Designing a minibinder against dTMP kinase

How can a small helical protein grip a surface that offers mostly hydrocarbon and backbone? That is the problem posed by this site on dTMP kinase from Gammaproteobacteria, where leucines and isoleucines from helix and strands lie beside glycine-containing loops. Nothing here has been measured: all structures and outcomes come from a model that predicts protein structure.

Target sequence: MTIELKPGGLLIAIEGIDGAGKTTLARCLATTLETAGARVVLSKEPTNGPWGTQLRQSAATGRLSADEEAELLIRDRHEHVDTLIAPALARGDIVILDRYFPSMEH

Starting binder, 94 residues: MLSKEERVELMKELLVSLGEAFARGSDSIAEEFKAYVRSRLGPLSENPEVRRRIDEVAREANRLRREGASESEFLLRIARALNRLREAVERAEQ

Structure prediction before any mutation:
């Protein structure tokens, strides 16, 4: 798990190989911080954007090489940063990322 | 007196500080937290309810370290304790 204080905002990236409780924990953390008065953005990686969708489909079918999957992941994260993460941090929001490790190590 | 915005900023700072101390396995996590929060709250840290909540955060941090909690569980439980501290600070300022 990564926690980073950014100018004005806070980024918390929740990572792990066991996803069963991870998503629930991320949601509970977001709710707790919202109750305390923070603005919170909770988002998943890979996203539901075109490259994240393609990456998840590839993981199910095995059609892409490891290099091709890494390329999709990089594009997905770059778009995620530009369109959601960086703007939220600039507003002073807390951003919680629910990062899925798609068992690429398995 | 802390504004709402200042209280949220303090909470962010405390989450980072406690999370980093937990990740590096600090044996002094509770003492570091108490020193920092007392410095930031000043006289408010002497209010009995505020003192009690500060002590609760410190005890929770030590307990979670001793029990080997995951970093995610640590942050969630500490965020909940910090929210109770925030509530006590708000009441003390009224």
């Amino acid at each position: 798990m990564t926690i980073e204080l950014k100018p004005g905002g806070l980024l918390i990236a929740i990572e792990g190989i066991d996803g069963a409780g991870k998503t629930t924990l991320a949601r509970c953390l977001a709710t707790t911080l919202e109750t305390a008065g923070a603005r919170v953005v909770l988002s998943k990686e890979p996203t539901n954007g075109p490259w994240g969708t393609q990456l998840r489909q590839s993981a199910a079918t095995g059609r892409l090489s490891a290099d091709e999957e890494a390329e999709l992941l990089i594009r997905d994260r770059h778009e995620h940063v530009d369109t959601l993460i960086a703007p939220a941090l600039a507003r002073g929001d807390i951003v919680i990322l629910d990062r899925y490790f798609p068992s690429m190590e398995h | 007196m802390l504004s709402k915005e200042e209280r949220v900023e303090l909470m962010k700072e405390l989450l980072v500080s406690l999370g980093e101390a937990f990740a590096r396995g600090s044996d002094s996590i509770a003492e570091e937290f108490k020193a920092y929060v007392r410095s930031r709250l000043g006289p408010l840290s002497e209010n009995p309810e505020v003192r009690r909540r500060i002590d609760e955060v410190a005890r929770e941090a030590n307990r979670l370290r001793r029990e080997g909690a995951s970093e995610s569980e640590f942050l969630l439980r500490i965020a909940r304790a910090l929210n109770r501290l925030r509530e006590a600070v708000e009441r003390a300022e009224q």

The binder meets the target with helices 1 and 4. Each variant makes several swaps in the template, meaning the best design so far. Swapped residues always belong to the binder, and the residues they touch belong to the target.

1. On helix 4, Leu76 rests against target Leu25, Cys28 and Leu29, and Arg80 against Thr32, while Glu73 grazes Leu25 and Ala79 grazes Leu29, Thr32 and Leu33. What happens with Glu73→Lys, Leu76→Phe, Ala79→Ile and Arg80→Ile? Result: The variant comes out far behind in the prediction. Ile79 presses closer to its three neighbors, but Phe76 loses target Cys28, and Lys73 and Ile80 make no lasting contact. The added bulk may fit poorly against the target helix.

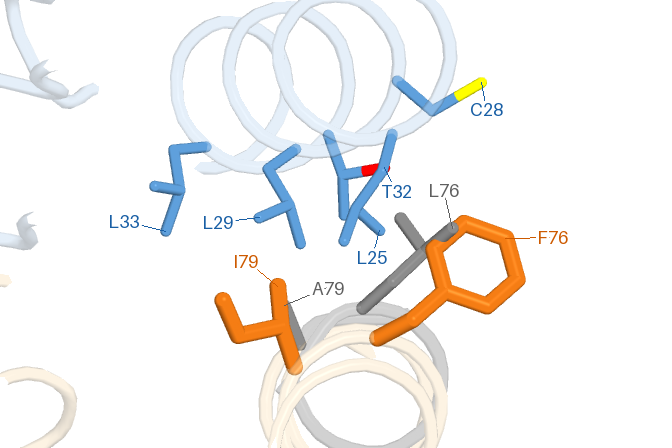
Leu76→Phe and Ala79→Ile, with old side chains in gray, new ones in orange, and target Leu25, Cys28, Leu29, Thr32 and Leu33 in blue. Only one of the repeated predictions is pictured each time, with dashes for its possible hydrogen bonds; the text goes by what most predictions agree on, which may be fewer bonds.

2. Lys12, on helix 1, hydrogen-bonds to the backbone of target Gly8 and Gly92 and lies against Leu10 and Ile94. Glu73 grazes Leu25, and Asn83 on helix 4 touches Ala36. How do Lys12→Glu, Glu73→Lys and Asn83→Phe fare? Result: Predicted binding is greatly reduced, and no reliable complex emerges. One likely cause is that glutamate cannot donate hydrogen bonds to backbone carbonyls as lysine does.

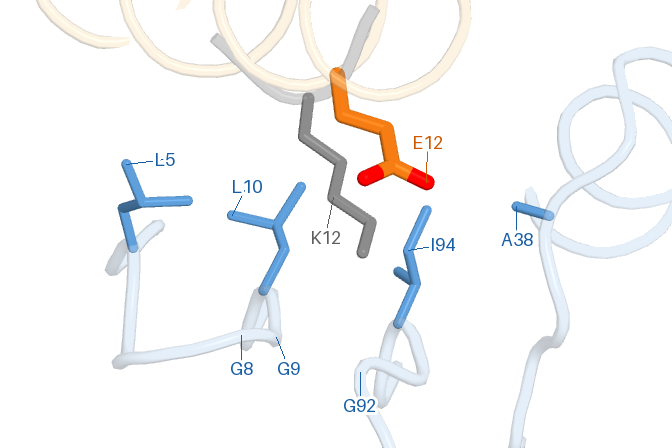
Lys12→Glu overlaid on the template's pose, near target Gly8, Leu10, Gly92 and Ile94.

3. What about Lys12→Ser at those glycines, Ser72→Ala on helix 4 at target Leu25, Leu76→Ala at Leu25, Cys28 and Leu29, and Asn83→Glu at Ala36? Result: The set is computed to be strongly unfavorable, leaving the binder's position uncertain. Shortening residues 12 and 76 plausibly weakens the hold of both helices at once.

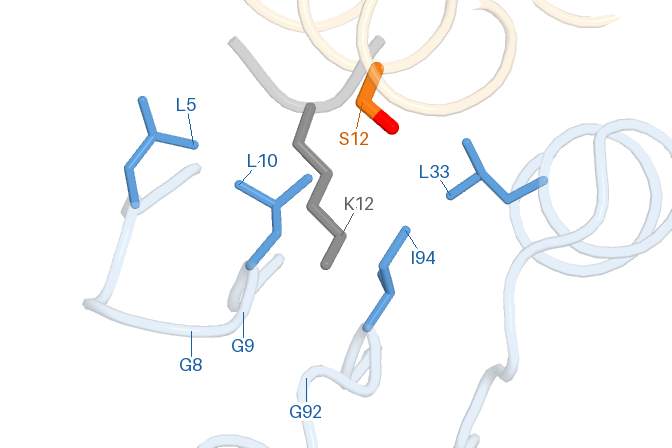
Lys12→Ser with target Gly8, Leu10, Gly92 and Ile94.

4. Met11, on helix 1, touches target Leu33 and Ala36, Ser72 touches Leu25, and Asn83 touches Ala36. What follows from Met11→Ile, Ser72→Gly and Asn83→Ala? Result: Predicted binding is about unchanged, and the template stays. Ile11 loses steady contact, Gly72 only brushes target Met1 and Leu25, and Ala83 keeps Ala36. Binder Leu15 now settles against target Leu33, perhaps making up for the methionine.

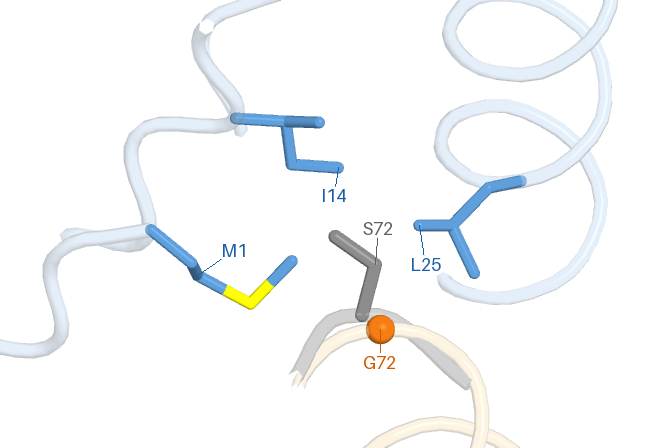
Ser72→Gly with target Met1, Ile14 and Leu25.

5. Val8, on helix 1, sits against target Gly37 and Ala38. On helix 4, Leu75 meets Met1 and Ile3, and Asn83 meets Ala36. What do Val8→Ile, Leu75→Ala and Asn83→Pro do? Result: They are predicted to impair binding severely, with no dependable placement. Proline tends to disrupt a helix and alanine offers less nonpolar surface than leucine, so either could contribute.

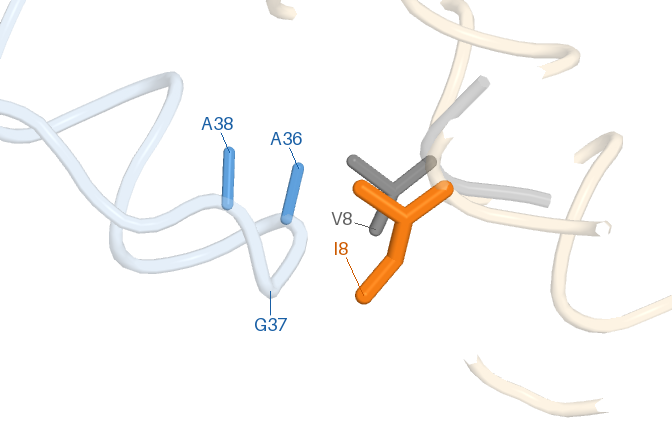
Val8→Ile with target Ala36, Gly37 and Ala38.

6. Arg65, on helix 3, has no steady partner, Leu75 meets target Met1 and Ile3, and Arg86 on helix 4 touches Ala36 and hydrogen-bonds to its backbone. How do Arg65→Met, Leu75→Val and Arg86→Met compare? Result: The variant comes out roughly level in the prediction and is not kept. Val75 adds target Leu29 to its partners, while neither methionine engages. The gain at 75 may offset the lost hydrogen bond.

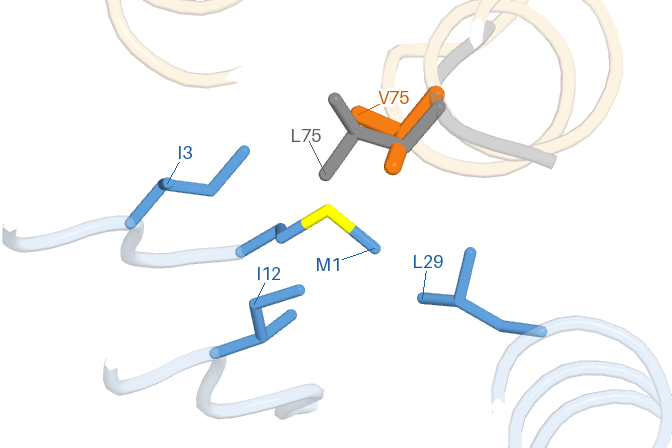
Leu75→Val with target Met1, Ile3, Ile12 and Leu29.

7. On helix 1, Val16 covers target Ile3, Leu5 and Leu10, and Leu15 brushes Ile3, Leu10 and Leu33. Ala79 skims the target helix. What comes of Leu15→Ile, Val16→Trp and Ala79→His? Result: Predicted binding is sharply reduced, and the model finds no convincing arrangement. The large rings may be hard to accommodate, particularly a polar histidine facing leucines.

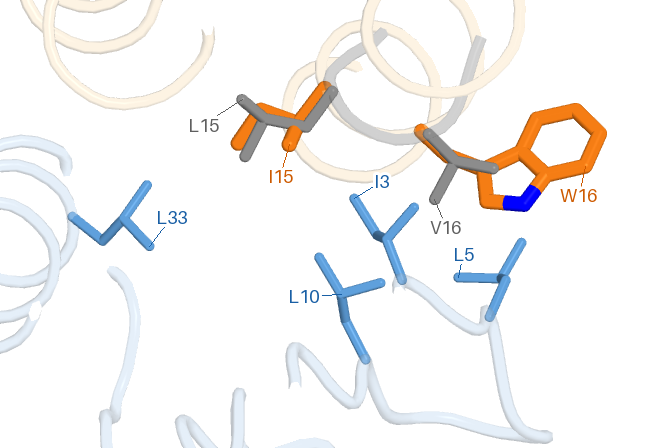
Val16→Trp and Leu15→Ile overlaid on the template's pose, near target Ile3, Leu5, Leu10 and Leu33.

8. Glu9, on helix 1, grazes target Gly8, Lys12 bonds to Gly8 and Gly92, and Arg80 touches Thr32. What is the effect of Glu9→Arg, Lys12→Glu and Arg80→Ser? Result: The variant falls far behind in the prediction, without a trustworthy pose. A positive charge one helical turn away apparently cannot stand in for Lys12.

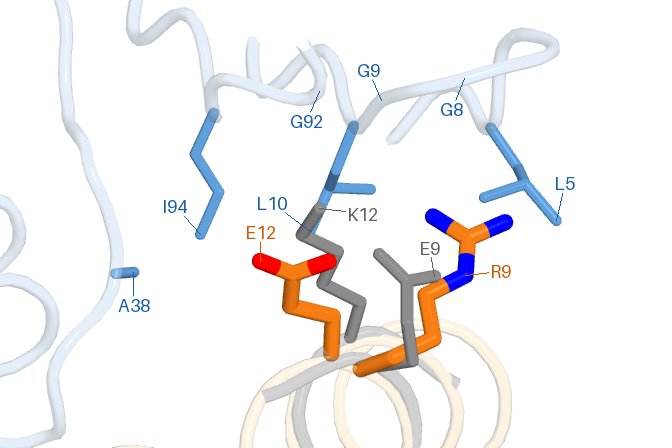
Lys12→Glu and Glu9→Arg with target Gly8, Leu10, Gly92 and Ile94.

9. Val16 and Leu75 share the nonpolar patch around target Ile3, and Asn83 touches Ala36. Where do Val16→Thr, Leu75→Lys and Asn83→Gln lead? Result: The combination is computed to be highly unfavorable, and the docking is unresolved. Burying a lysine's charge among hydrophobic side chains is a likely cost.

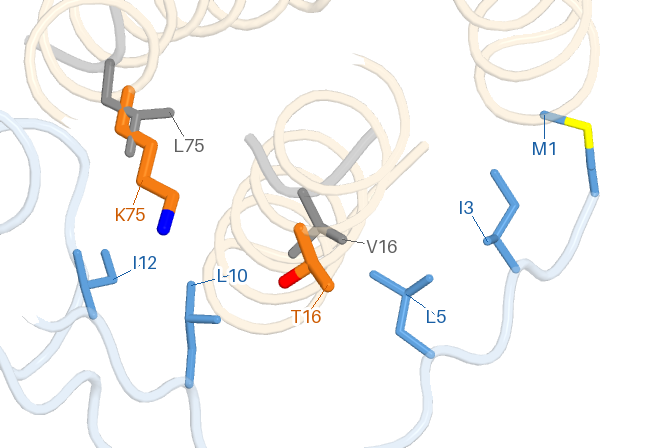
Leu75→Lys and Val16→Thr with target Met1, Ile3, Leu5 and Leu10.

10. Lys12 bridges target Gly8 and Gly92, Ala79 skims Leu29, Thr32 and Leu33, and Asn83 touches Ala36. What happens with Lys12→Arg, Ala79→Val and Asn83→Arg? Result: These swaps are predicted to impair binding greatly, and no clear pose remains. Arginine keeps the charge at 12, but its broad, flat tip may not suit the glycine loops. Crowding at 79 is also possible.

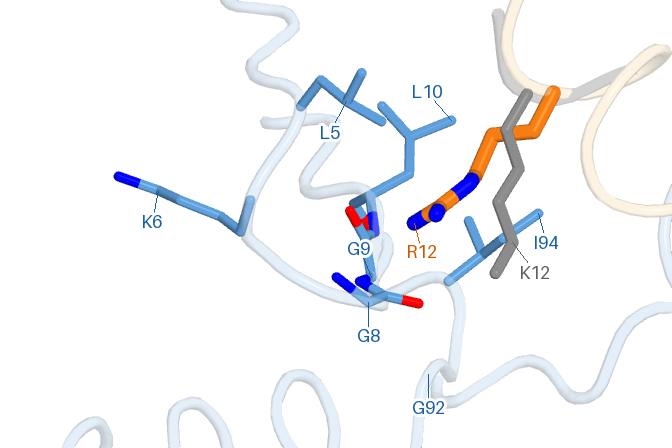
Lys12→Arg overlaid on the template's pose, near target Gly8, Leu10, Gly92 and Ile94.

11. Lys4, on helix 1, has no steady partner, and Val16 covers target Ile3, Leu5 and Leu10. On helix 4, Glu71 touches Met1 and Arg80 touches Thr32. How do Lys4→Gln, Val16→Tyr, Glu71→Val and Arg80→Ser fare? Result: Predicted binding is essentially unchanged, so the template stands. Tyr16 adds target Glu4, Val71 keeps Met1, Gln4 brushes Ala36 and Ser80 brushes Thr32. Binder Leu15 gains target Leu10 and Leu33 while Leu75 loses Ile3, so gains and losses may cancel.

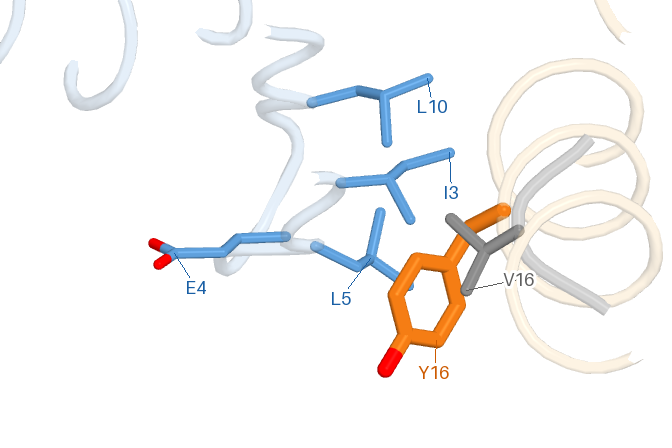
Val16→Tyr with target Ile3, Glu4, Leu5 and Leu10.

12. With Lys4 unengaged, Ser72 against target Leu25 and Ala79 skimming the same target helix, what do Lys4→Thr, Ser72→Tyr and Ala79→Phe do? Result: In the prediction the variant comes out far behind, and it cannot be placed with confidence. Two aromatic rings in place of small side chains probably push helix 4 away.

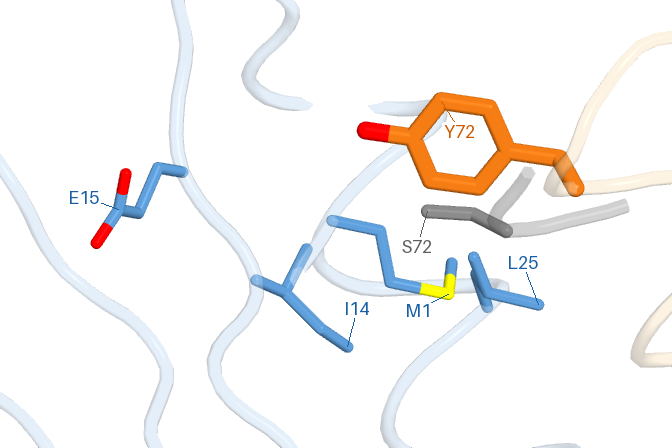
Ser72→Tyr with target Met1, Ile14, Glu15 and Leu25.

13. Glu71 touches target Met1, Arg80 touches Thr32, and Arg86 bonds to the Ala36 backbone. What follows from Glu71→Arg, Arg80→Leu and Arg86→Val? Result: Predicted binding is much reduced. Arg71 and Leu80 keep their partners, while Val86 loses Ala36. Variant 6 gives up the same bond with no net cost, so the contacts do not explain a drop this large.

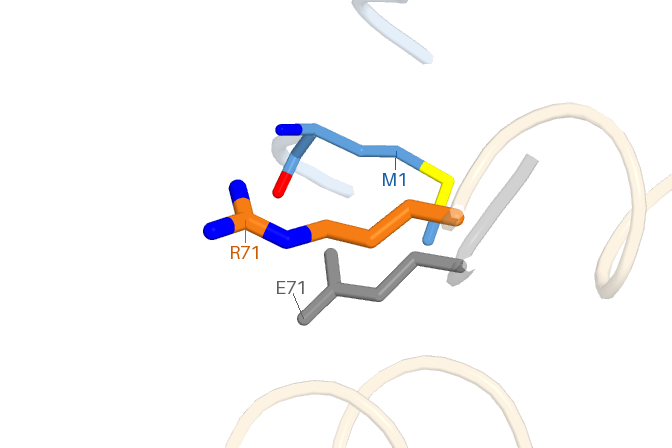
Glu71→Arg with target Met1.

14. What about Lys12→Leu at target Gly8 and Gly92, Glu71→Trp at Met1, and Arg86→Met at Ala36? Result: The trio is computed to be very unfavorable, with no well-defined complex. Neither leucine nor methionine can donate a side-chain hydrogen bond. Since variant 6 tolerates Met86, suspicion falls more on the other two swaps.

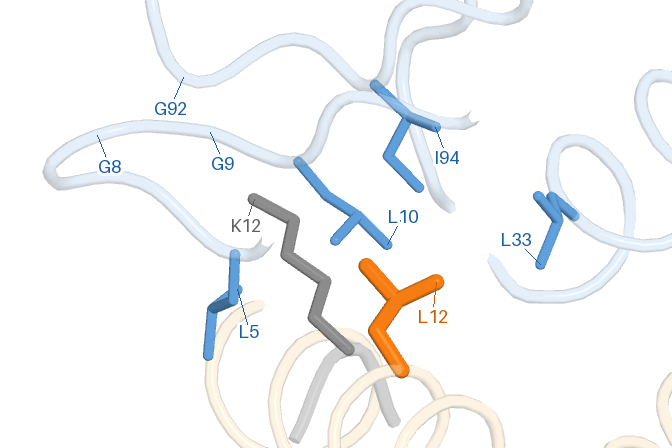
Lys12→Leu with target Gly8, Leu10, Gly92 and Ile94.

15. Asp55, on helix 3, has no steady partner, Ser72 touches target Leu25, and Leu75 meets Met1 and Ile3. What comes of Asp55→Glu, Ser72→Gly and Leu75→Val? Result: The variant comes out ahead in the prediction and becomes the template. Val75 adds target Leu29, Gly72 brushes Met1 and Leu25, and Glu55 stays unengaged. Smaller side chains may let helix 4 seat better, though Gly72 and Val75 each appear earlier in a neutral variant, and no single swap can take the credit.

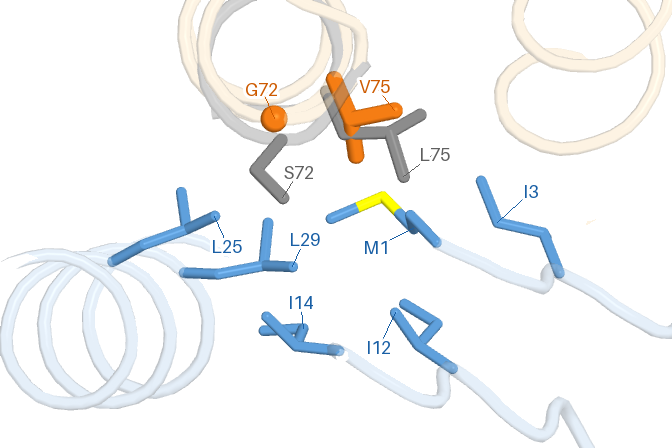
Leu75→Val and Ser72→Gly with target Met1, Ile3, Leu25 and Leu29.

16. In this template, Glu9 grazes target Gly8, Ala79 skims Leu29, Thr32 and Leu33, and Arg86 bonds to Ala36. Where do Glu9→Gln, Ala79→Glu and Arg86→Phe lead? Result: They are predicted to impair binding heavily, and the pose becomes uncertain. A carboxylate at 79 would probably shed its water only to face leucines that offer nothing in return.

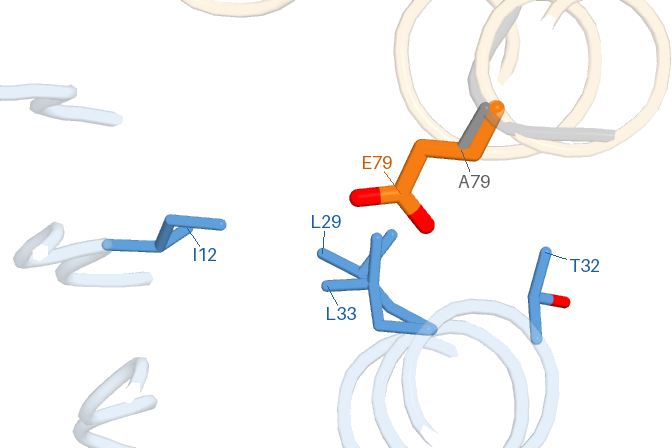
Ala79→Glu overlaid on the template's pose, near target Ile12, Leu29, Thr32 and Leu33.

17. Lys12 links target Gly8 and Gly92, Leu76 rests on Leu25, Cys28 and Leu29, and Arg80 touches Thr32. How do Lys12→Arg, Leu76→Lys and Arg80→Gly compare? Result: Predicted binding is steeply reduced, with no reliable docking. Each swap could contribute: arginine alters hydrogen-bond geometry, lysine brings charge to a nonpolar patch, and glycine can loosen a helix.

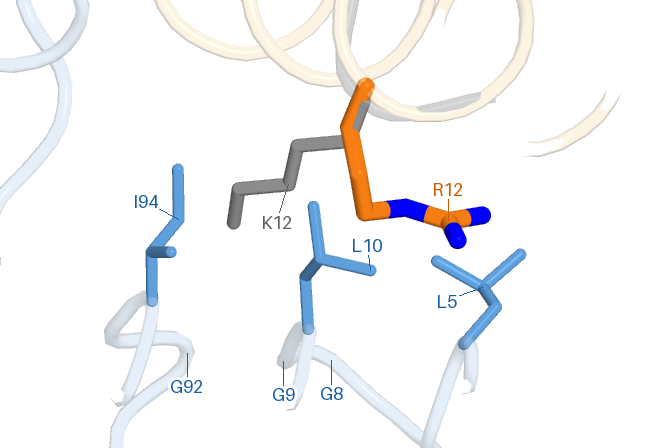
Lys12→Arg overlaid on the template's pose, beside target Leu5, Gly8, Leu10, Gly92 and Ile94.

18. Lys12 bonds to the two glycines and lies on target Leu10 and Ile94, Val16 covers Ile3, Leu5 and Leu10, and Val75 meets Met1, Ile3 and Leu29. What is the effect of Lys12→Met, Val16→Tyr and Val75→Leu? Result: The variant comes out behind in the prediction. Met12 keeps the nonpolar contacts but not the hydrogen bonds, Tyr16 adds target Glu4, and Leu75 loses Leu29. Variant 11 tolerates Tyr16, so the losses at 12 and 75 are the likelier causes.

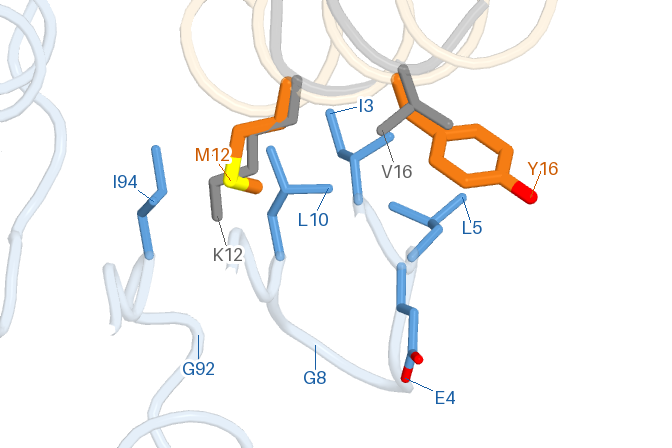
Lys12→Met and Val16→Tyr with target Ile3, Glu4, Gly8, Leu10, Gly92 and Ile94.

19. Lys4 has no steady partner, Glu9 grazes target Gly8, Val16 covers Ile3, Leu5 and Leu10, and Arg80 touches Thr32. What happens with Lys4→Arg, Glu9→Gln, Val16→Ala and Arg80→Gln? Result: Predicted binding is improved, and the variant becomes the template. Arg4 hydrogen-bonds to the backbone of target Gly37, Gln9 brushes Leu5 and Gly8, Ala16 only skims valine's partners, and Gln80 keeps Thr32. Binder Glu13 gains target Leu5, while Val75 loses Ile3. The new hydrogen bond may outweigh the lighter packing, although its effect is not isolated.

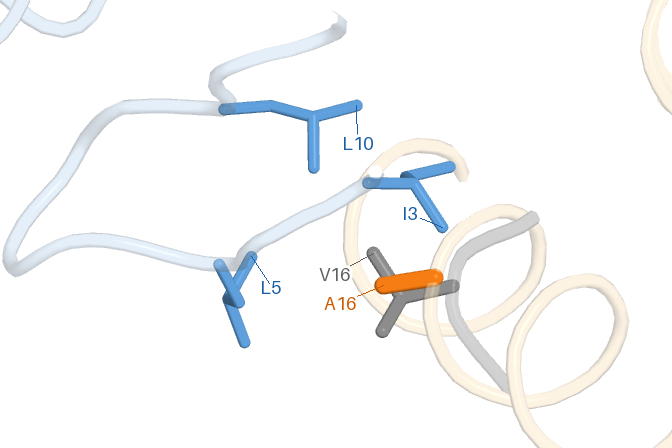
Val16→Ala with target Ile3, Leu5 and Leu10.

The best design overall is variant 19, which has a confidently modelled interface and is predicted to bind better than the start. It carries Asp55→Glu, Ser72→Gly and Leu75→Val from variant 15, plus Lys4→Arg, Glu9→Gln, Val16→Ala and Arg80→Gln.

Final binder: MLSREERVQLMKELLASLGEAFARGSDSIAEEFKAYVRSRLGPLSENPEVRRRIEEVAREANRLRREGASEGEFVLRIAQALNRLREAVERAEQ

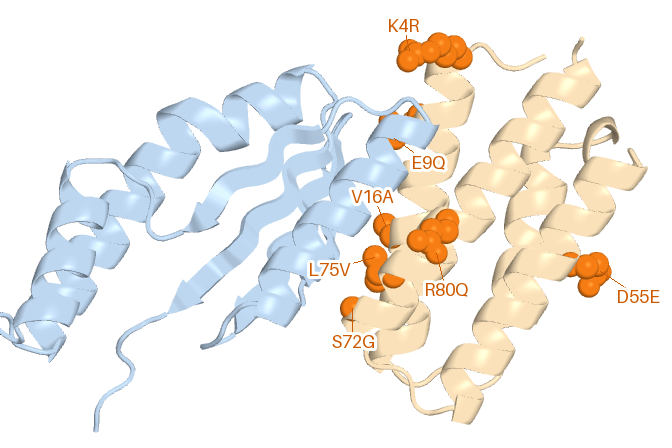
The whole final complex, with the target in pale blue, the binder in pale orange, and side chains that differ from the start as orange spheres.

What, then, does this target want from a binder? Since swaps always come in groups, the lessons for single positions are inferences. The predictions favor long hydrogen-bond donors that reach the target's backbone. Chief among them is Lys12, whose tip bonds to target Gly8 and Gly92 while its stem lies on Leu10 and Ile94; every variant that replaces it falls behind, even with arginine. Arg4 reaches target Gly37, and Arg86, which seems more dispensable, reaches Ala36.

For packing, the predictions favor nonpolar side chains of modest size: Val8, Met11 and Leu15 on helix 1, Val75 against target Met1 and Leu29, and Leu76 against target Leu25, Cys28 and Leu29. Beside these they favor small residues, Gly72 and Ala79. Binder positions 16, 71, 80 and 83 each accept some variation. The things to avoid are losing Lys12, enlarging Ala79, placing an aromatic ring at 72 or 76, putting charge at 75, 76 or 79, and introducing proline into helix 4.